# Side-chain changes in a nanobody directed at a DUF427 domain-containing protein

A loop tryptophan was the most distinctive residue of the site on the target, a DUF427 domain-containing protein. The site also held a histidine, a glutamate, a strand of isoleucines and a leucine-bearing loop. The binder was a 115-residue nanobody (VHH). Every structure and outcome below came from computation, not from an assay.

Target sequence: MKAIWNNQIVAESANTIIIENNHYFPPESINPTYFKDSDTTSTCHWKGTANYKTIVVDGVANEDAAWYYANPSALAKGIAGYYAFWKGVKIES

Starting nanobody: QLQLVESGGGLVQAGGSMRLSCAASRNIANYIMGWHRQAPGKQRELVAKIVYGLTDYADSVKGRFTISRDNTKNTVYLQMNSLKVEDTAVYYCAAEDIYTGETYWGQGTQVTVSS

Co-folded model of the target and the binder:
Amino acid sequence: MKAIWNNQIVAESANTIIIENNHYFPPESINPTYFKDSDTTSTCHWKGTANYKTIVVDGVANEDAAWYYANPSALAKGIAGYYAFWKGVKIES
Amino acid sequence: QLQLVESGGGLVQAGGSMRLSCAASRNIANYIMGWHRQAPGKQRELVAKIVYGLTDYADSVKGRFTISRDNTKNTVYLQMNSLKVEDTAVYYCAAEDIYTGETYWGQGTQVTVSS
Repeated sequence: MKAIWNNQIVAESANTIIIENNHYFPPESINPTYFKDSDTTSTCHWKGTANYKTIVVDGVANEDAAWYYANPSALAKGIAGYYAFWKGVKIES
Repeated sequence: QLQLVESGGGLVQAGGSMRLSCAASRNIANYIMGWHRQAPGKQRELVAKIVYGLTDYADSVKGRFTISRDNTKNTVYLQMNSLKVEDTAVYYCAAEDIYTGETYWGQGTQVTVSS
């Protein structure tokens, strides 16, 4: 699976986990040069508190386009630190 | 709305095995499915739960019990191995909607472990 923003692969893995129809990419599968910190959080009632990152590729920013659970619930511990994408980030095999 | 029916309970000797089933009245793909148990005079406690490929177990059952699901049959299983007298309880199937948090319960099935 590949996550693509502005014609560049920002994450790539054969080992994504599908949850709620979202591909969760292992933390080692991202290109960290494209990711910037964000203060945005959200809460999922069963996974816990999500943190966000902004994706920037060649100066084109997609704010809060990635989320991850640094400290998920016990049930969701298998995706701790995994990245999922939205807001027009393309997911393809 | 969602109905859950447990089966497979009964009497078993300590050290034995038993498999519980929970049949759901509709698709369970978007539910956290779980087993809880209540022994006489005790509070109901979580035993195991599963959503997608993610599982969580009570410490008292880790390594002995396995939760699994078959979405094509809308059925959740609890494989119970190395049973102890302490495992004697009514076992309840539960389903929690992953979007709303609404929880549905079965009527329970009795498991009795004799020494």

Residues were numbered sequentially along each chain, not by an antibody scheme. Initially, all three of the binder's complementarity-determining regions (CDRs) met target Trp46, and CDR1 and CDR2 also met target Leu75. Each candidate was made from, and compared with, the best nanobody so far, termed the working design.

## 1. p.Tyr52Trp

Binder Tyr52, in CDR2, lay against target Ile19, Glu20 and Trp46 and hydrogen-bonded to the Glu20 backbone. By the model's reckoning, p.Tyr52Trp was a weaker binder than the working design, and it was dropped. Tryptophan still touched Ile19 and Glu20 but lost Trp46 and the hydrogen bond, suggesting that the larger ring could not reproduce the fit of tyrosine and its hydroxyl.

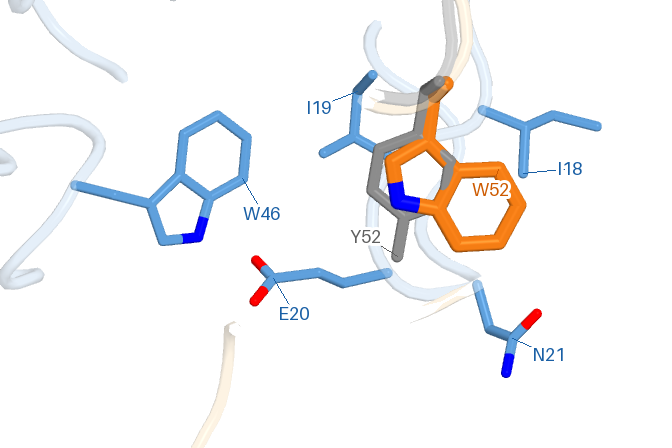
The p.Tyr52Trp change (old side chain gray, new orange) beside target Ile18, Ile19, Glu20, Asn21 and Trp46 (blue). In every panel, a dashed line is a polar contact in that particular model; some don't hold up in repeat predictions, and the text doesn't count them.

## 2. p.Val51Ile/p.Ile98Tyr

Binder Val51 (CDR2) contacted target Trp46 and Leu75, while binder Ile98 (CDR3) contacted target Glu20 and Trp46 and made a backbone hydrogen bond to His45. Swapping in p.Val51Ile/p.Ile98Tyr left a far weaker predicted binder, which was discarded. Both positions kept their partners, and Tyr98 also leaned on His45, but binder Tyr52 lost its hydrogen bond. Added bulk at either position may have disturbed the fit around Trp46.

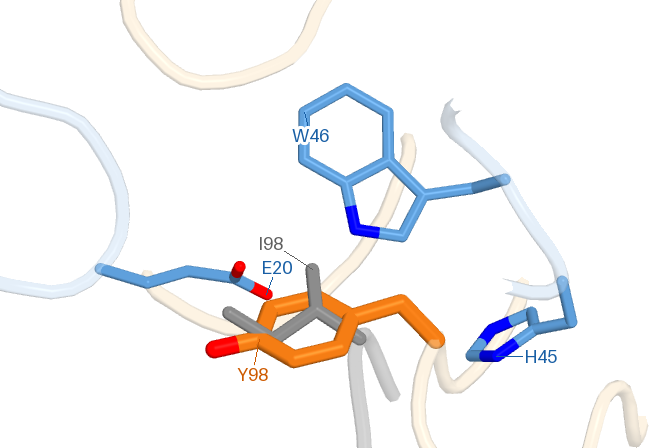
The p.Ile98Tyr change with target Glu20, His45 and Trp46.

## 3. p.Ile98Val/p.Thr103Val

This candidate shortened binder Ile98, beside target Glu20, His45 and Trp46, and replaced CDR3 Thr103, which had no stable target contact. In the model, the pair appeared favorable to binding, and it entered the working design.

Val98 kept Glu20 and Trp46 but lost its backbone hydrogen bond to His45, and binder Asp97 formed one instead. Binder Tyr99 reached target Glu20, while binder Leu54 released target Ile19 and Gly78. The smaller valine may have let CDR3 resettle, although neither change was tested alone.

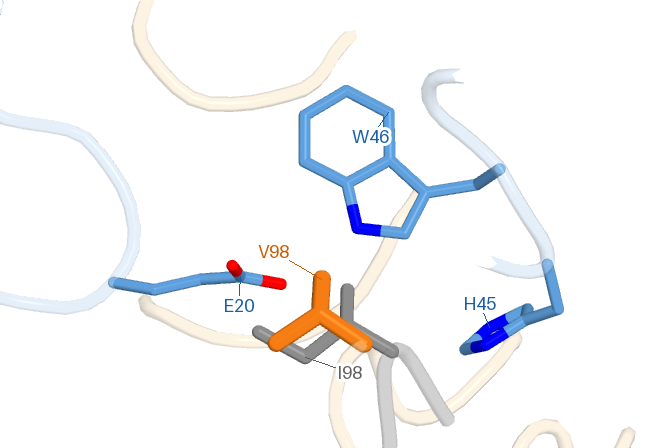
The p.Ile98Val change with target Glu20, His45 and Trp46.

## 4. p.Asn30Asp/p.Val98Ile

Binder Asn30 (CDR1) had no lasting target contact, and binder Val98 rested on target Glu20 and Trp46. Predicted affinity diminished versus the working design, which was retained. Asp30 stayed clear of the target. Ile98 regained its backbone bond to target His45, while the new contacts of binder Asp97 and Tyr99 disappeared. This reversal pointed toward position 98, without excluding a cost from the added charge.

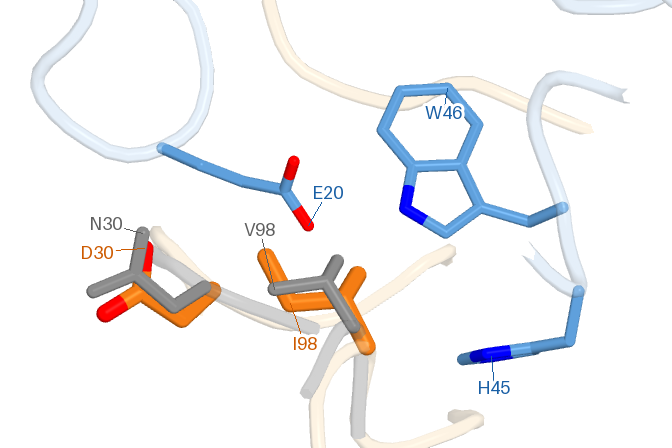
The p.Asn30Asp/p.Val98Ile changes with target Glu20, His45 and Trp46.

## 5. p.Gly101Tyr

Binder Gly101, in CDR3, only grazed target His45. Tyrosine there amounted to a neutral change for predicted binding and was not kept. Its ring settled against His45 and binder Leu54 regained target Gly78, but binder Asp97 lost its backbone bond to His45. These effects may have cancelled.

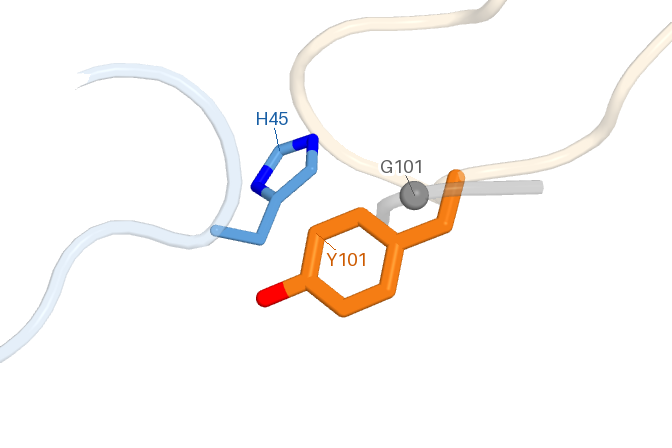
The p.Gly101Tyr change with target His45.

## 6. p.Ala29Thr/p.Val51Ala

Binder Ala29 (CDR1) made no persistent contact, whereas binder Val51 touched target Trp46 and Leu75. By the model's reckoning, this variant was a stronger binder, and it became the working design. Thr29 remained off the interface, Ala51 touched only Trp46, and binder Leu54 lost its Trp46 contact. Those losses did not explain the gain. Relief of crowding near Trp46 was plausible, but the two changes were not separated.

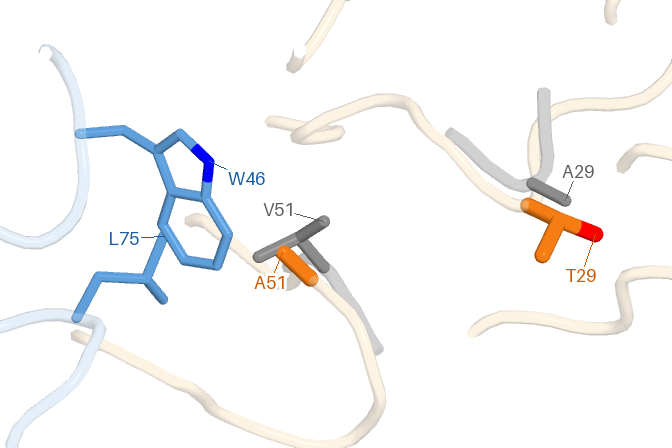
The p.Ala29Thr/p.Val51Ala changes with target Trp46 and Leu75.

## 7. p.Asp56Tyr

Binder Asp56, in CDR2, sat against target Ala74 and Leu75. Swapping in tyrosine left an equally good predicted binder, so aspartate stayed. Tyr56 had the same partners, and binder Leu54 additionally reached target Ala76. The position apparently needed neither a negative charge nor an aromatic ring.

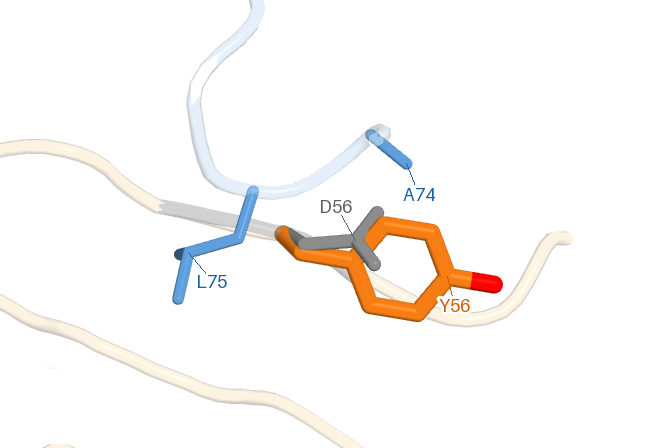
The p.Asp56Tyr change with target Ala74 and Leu75.

## 8. p.Gly53Val

Binder Gly53, in CDR2, had no consistent contact with the target. Placed in the working design, p.Gly53Val appeared favorable to modelled binding and was carried forward. Valine only brushed target Ile17, but neighboring binder Leu54 gained target Ile19, Trp46 and Ala76. The benefit was probably indirect, with a branched residue in place of flexible glycine holding the loop so that Leu54 sat better.

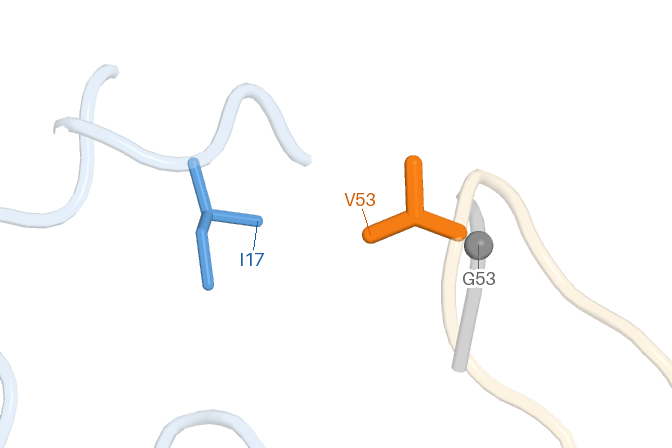
The p.Gly53Val change with target Ile17.

## 9. p.Tyr52Ile/p.Gly101Ala

Binder Tyr52 spanned target Ile19, Glu20 and Trp46 and bonded to the Glu20 backbone, while binder Gly101 skimmed target His45. Predicted affinity fell sharply, and the candidate was dropped. The model could not place it reliably, so its contacts were unknown. Loss of the tyrosine ring and hydroxyl was the likelier cause, since position 101 had earlier tolerated a much larger residue.

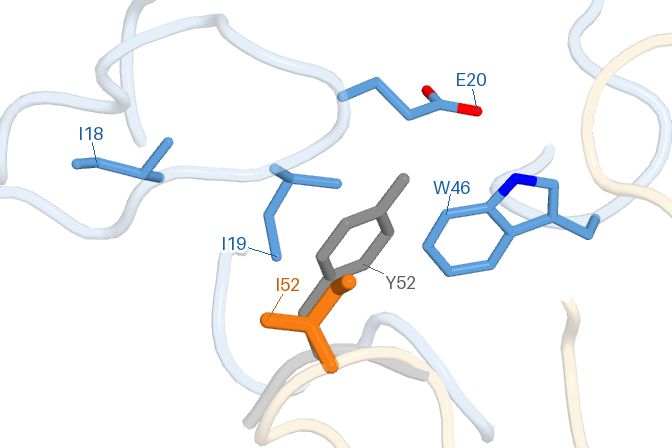
The p.Tyr52Ile change with target Ile18, Ile19, Glu20 and Trp46.

## 10. p.Ala51Asp/p.Val98Ile

Binder Ala51 and Val98 both touched target Trp46, and Val98 also met target Glu20. The pair was a large downgrade to predicted binding and was rejected. No dependable binding geometry emerged. Burying a carboxylate against tryptophan would probably be costly, although Ile98 had also appeared in candidate 4 and may have contributed.

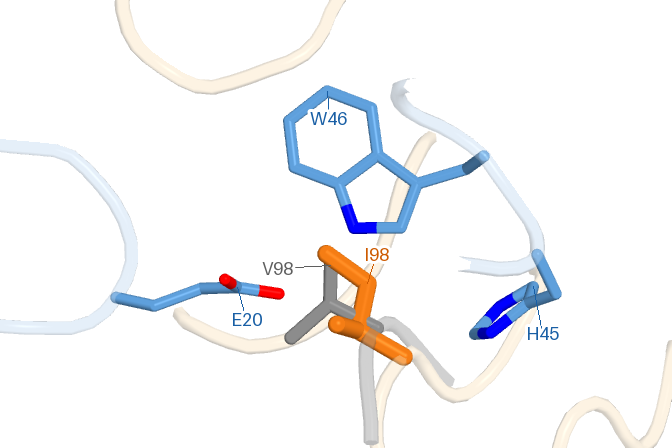
The p.Val98Ile change, with the variant laid onto the earlier design's pose, beside target Glu20, His45 and Trp46.

## 11. p.Asp56Tyr/p.Thr100Ser

Binder Asp56 contacted target Ala74 and Leu75, and binder Thr100 (CDR3) lightly touched target His45. By the model's reckoning, the variant bound about as well as the working design, which stood unchanged. Both new residues kept the old contacts, consistent with tolerant positions at the interface's edge.

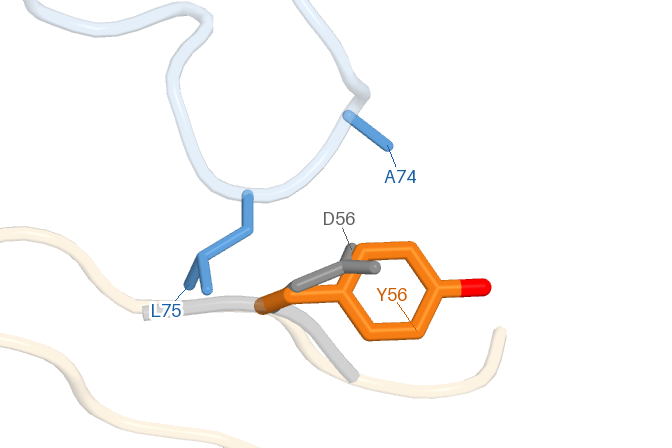
The p.Asp56Tyr change beside target Ala74 and Leu75.

## 12. p.Leu54Thr/p.Val98Tyr

Binder Leu54 (CDR2) nestled among target Ile19, Trp46, Leu75, Ala76 and Gly78, while binder Val98 met target Glu20 and Trp46. Swapping in p.Leu54Thr/p.Val98Tyr left a much weaker predicted binder, which was set aside. Its placement on the target was uncertain. Threonine may have been too short and polar for the hydrophobic patch, tyrosine too bulky at 98, or both.

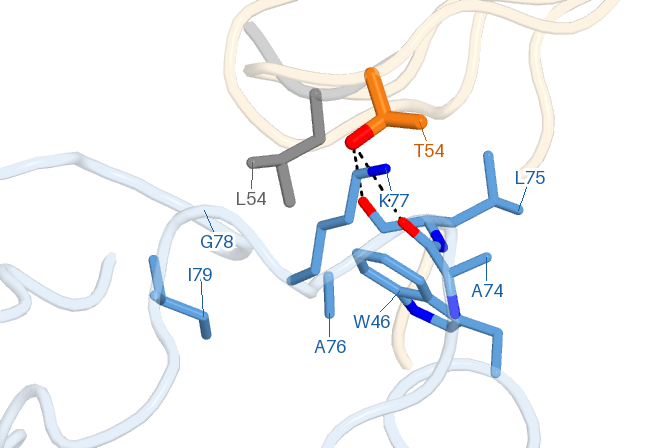
The p.Leu54Thr change with target Trp46 and Ala74 through Ile79.

## 13. p.Ile32Met/p.Tyr99Lys

Binder Ile32 (CDR1) lay against target Trp46 and Leu75, and binder Tyr99 (CDR3) against target Glu20. Together the changes appeared unfavorable to computed binding and were not adopted. Met32 kept both partners, but Lys99 left Glu20, despite its opposite charge, and only grazed target His45. The lost aromatic contact may have mattered, though a poorer methionine fit remained possible.

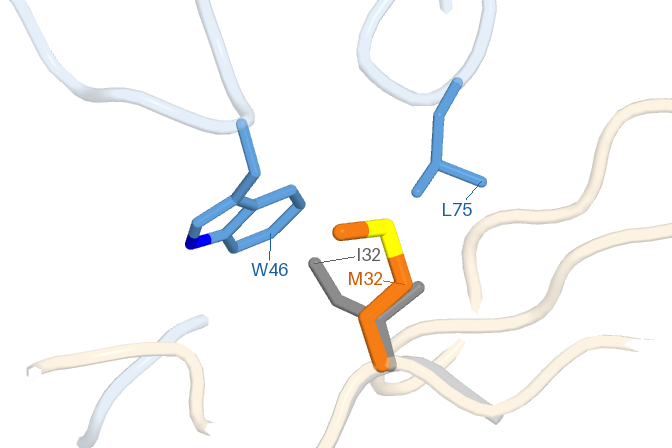
The p.Ile32Met change with target Trp46 and Leu75.

## 14. p.Lys49Val/p.Asp56Phe

In CDR2, binder Lys49 touched target Leu75, and binder Asp56 touched target Ala74 and Leu75. Predicted affinity was greatly diminished, and the working design stood. The complex was too uncertain to yield contacts. Because position 56 had accepted tyrosine, suspicion fell on position 49, where valine lacked the reach of lysine's long chain.

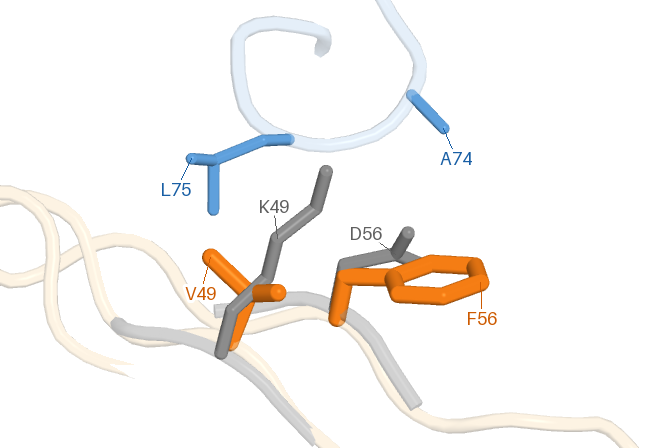
The p.Lys49Val/p.Asp56Phe variant, laid onto the earlier design's pose, with target Ala74 and Leu75.

## 15. p.Val98Leu

Binder Val98, in contact with target Glu20 and Trp46, was here changed alone. Leucine was a downgrade to predicted binding, so valine stayed. Leu98 kept Trp46 and made a backbone hydrogen bond to target His45, but lost Glu20. Binder Glu96 lost its own hydrogen bond to His45, and binder Lys62 approached the like-charged target Lys77. The longer side chain may have shifted how the nanobody sat.

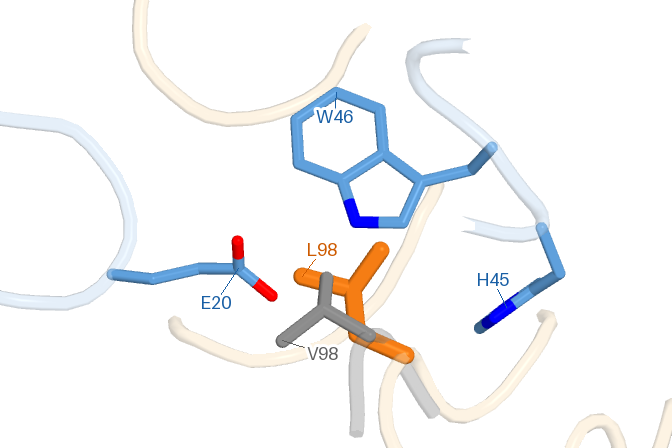
The p.Val98Leu change with target Glu20, His45 and Trp46.

## 16. p.Lys49Leu/p.Val98Glu

Binder Lys49 rested on target Leu75, and binder Val98 on target Glu20 and Trp46. By the model's reckoning, this variant was a far weaker binder, and it was discarded. No trustworthy arrangement was found. Glu98 may have been repelled by target Glu20, and removing Lys49 may also have hurt, but neither effect was isolated.

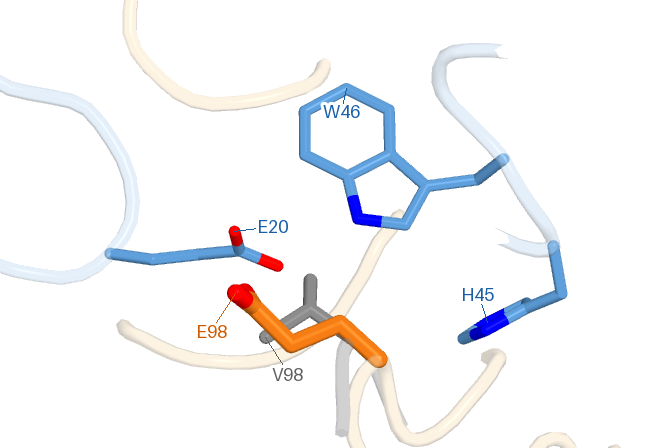
The p.Val98Glu change, with the variant laid onto the earlier design's pose, beside target Glu20, His45 and Trp46.

## The final design and the target's preferences

Candidate 8 was the best overall. It carried p.Ala29Thr/p.Val51Ala/p.Gly53Val/p.Ile98Val/p.Thr103Val and was predicted to bind far better than the starting nanobody, with a confidently modelled interface.

Final nanobody: QLQLVESGGGLVQAGGSMRLSCAASRNITNYIMGWHRQAPGKQRELVAKIAYVLTDYADSVKGRFTISRDNTKNTVYLQMNSLKVEDTAVYYCAAEDVYTGEVYWGQGTQVTVSS

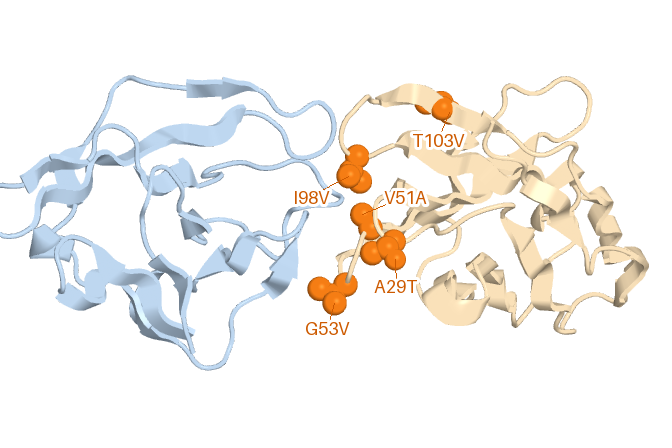
The final complex, with the target pale blue, the binder pale orange and side chains that differ from the start as orange spheres.

The predictions favored a close, largely nonpolar fit around target Trp46 and Leu75, supplied by binder Ile32, Ala51, Leu54, Val98 and the long chain of Lys49. They preferred tyrosine at binder position 52, bonded to the target Glu20 backbone, and valine over glycine at 53. In CDR3, compact Val98 accompanied hydrogen bonds from binder Glu96 and Asp97 to target His45, with binder Tyr99 against target Glu20. Binder positions 56, 100 and 101 tolerated some substitution without predicted gain.

The predictions argued most directly against tryptophan at binder position 52 and leucine at 98. On the weaker evidence of paired changes, they also favored avoiding bulk or negative charge at 51 and 98, and preserving Lys49, Tyr52, Leu54 and Tyr99.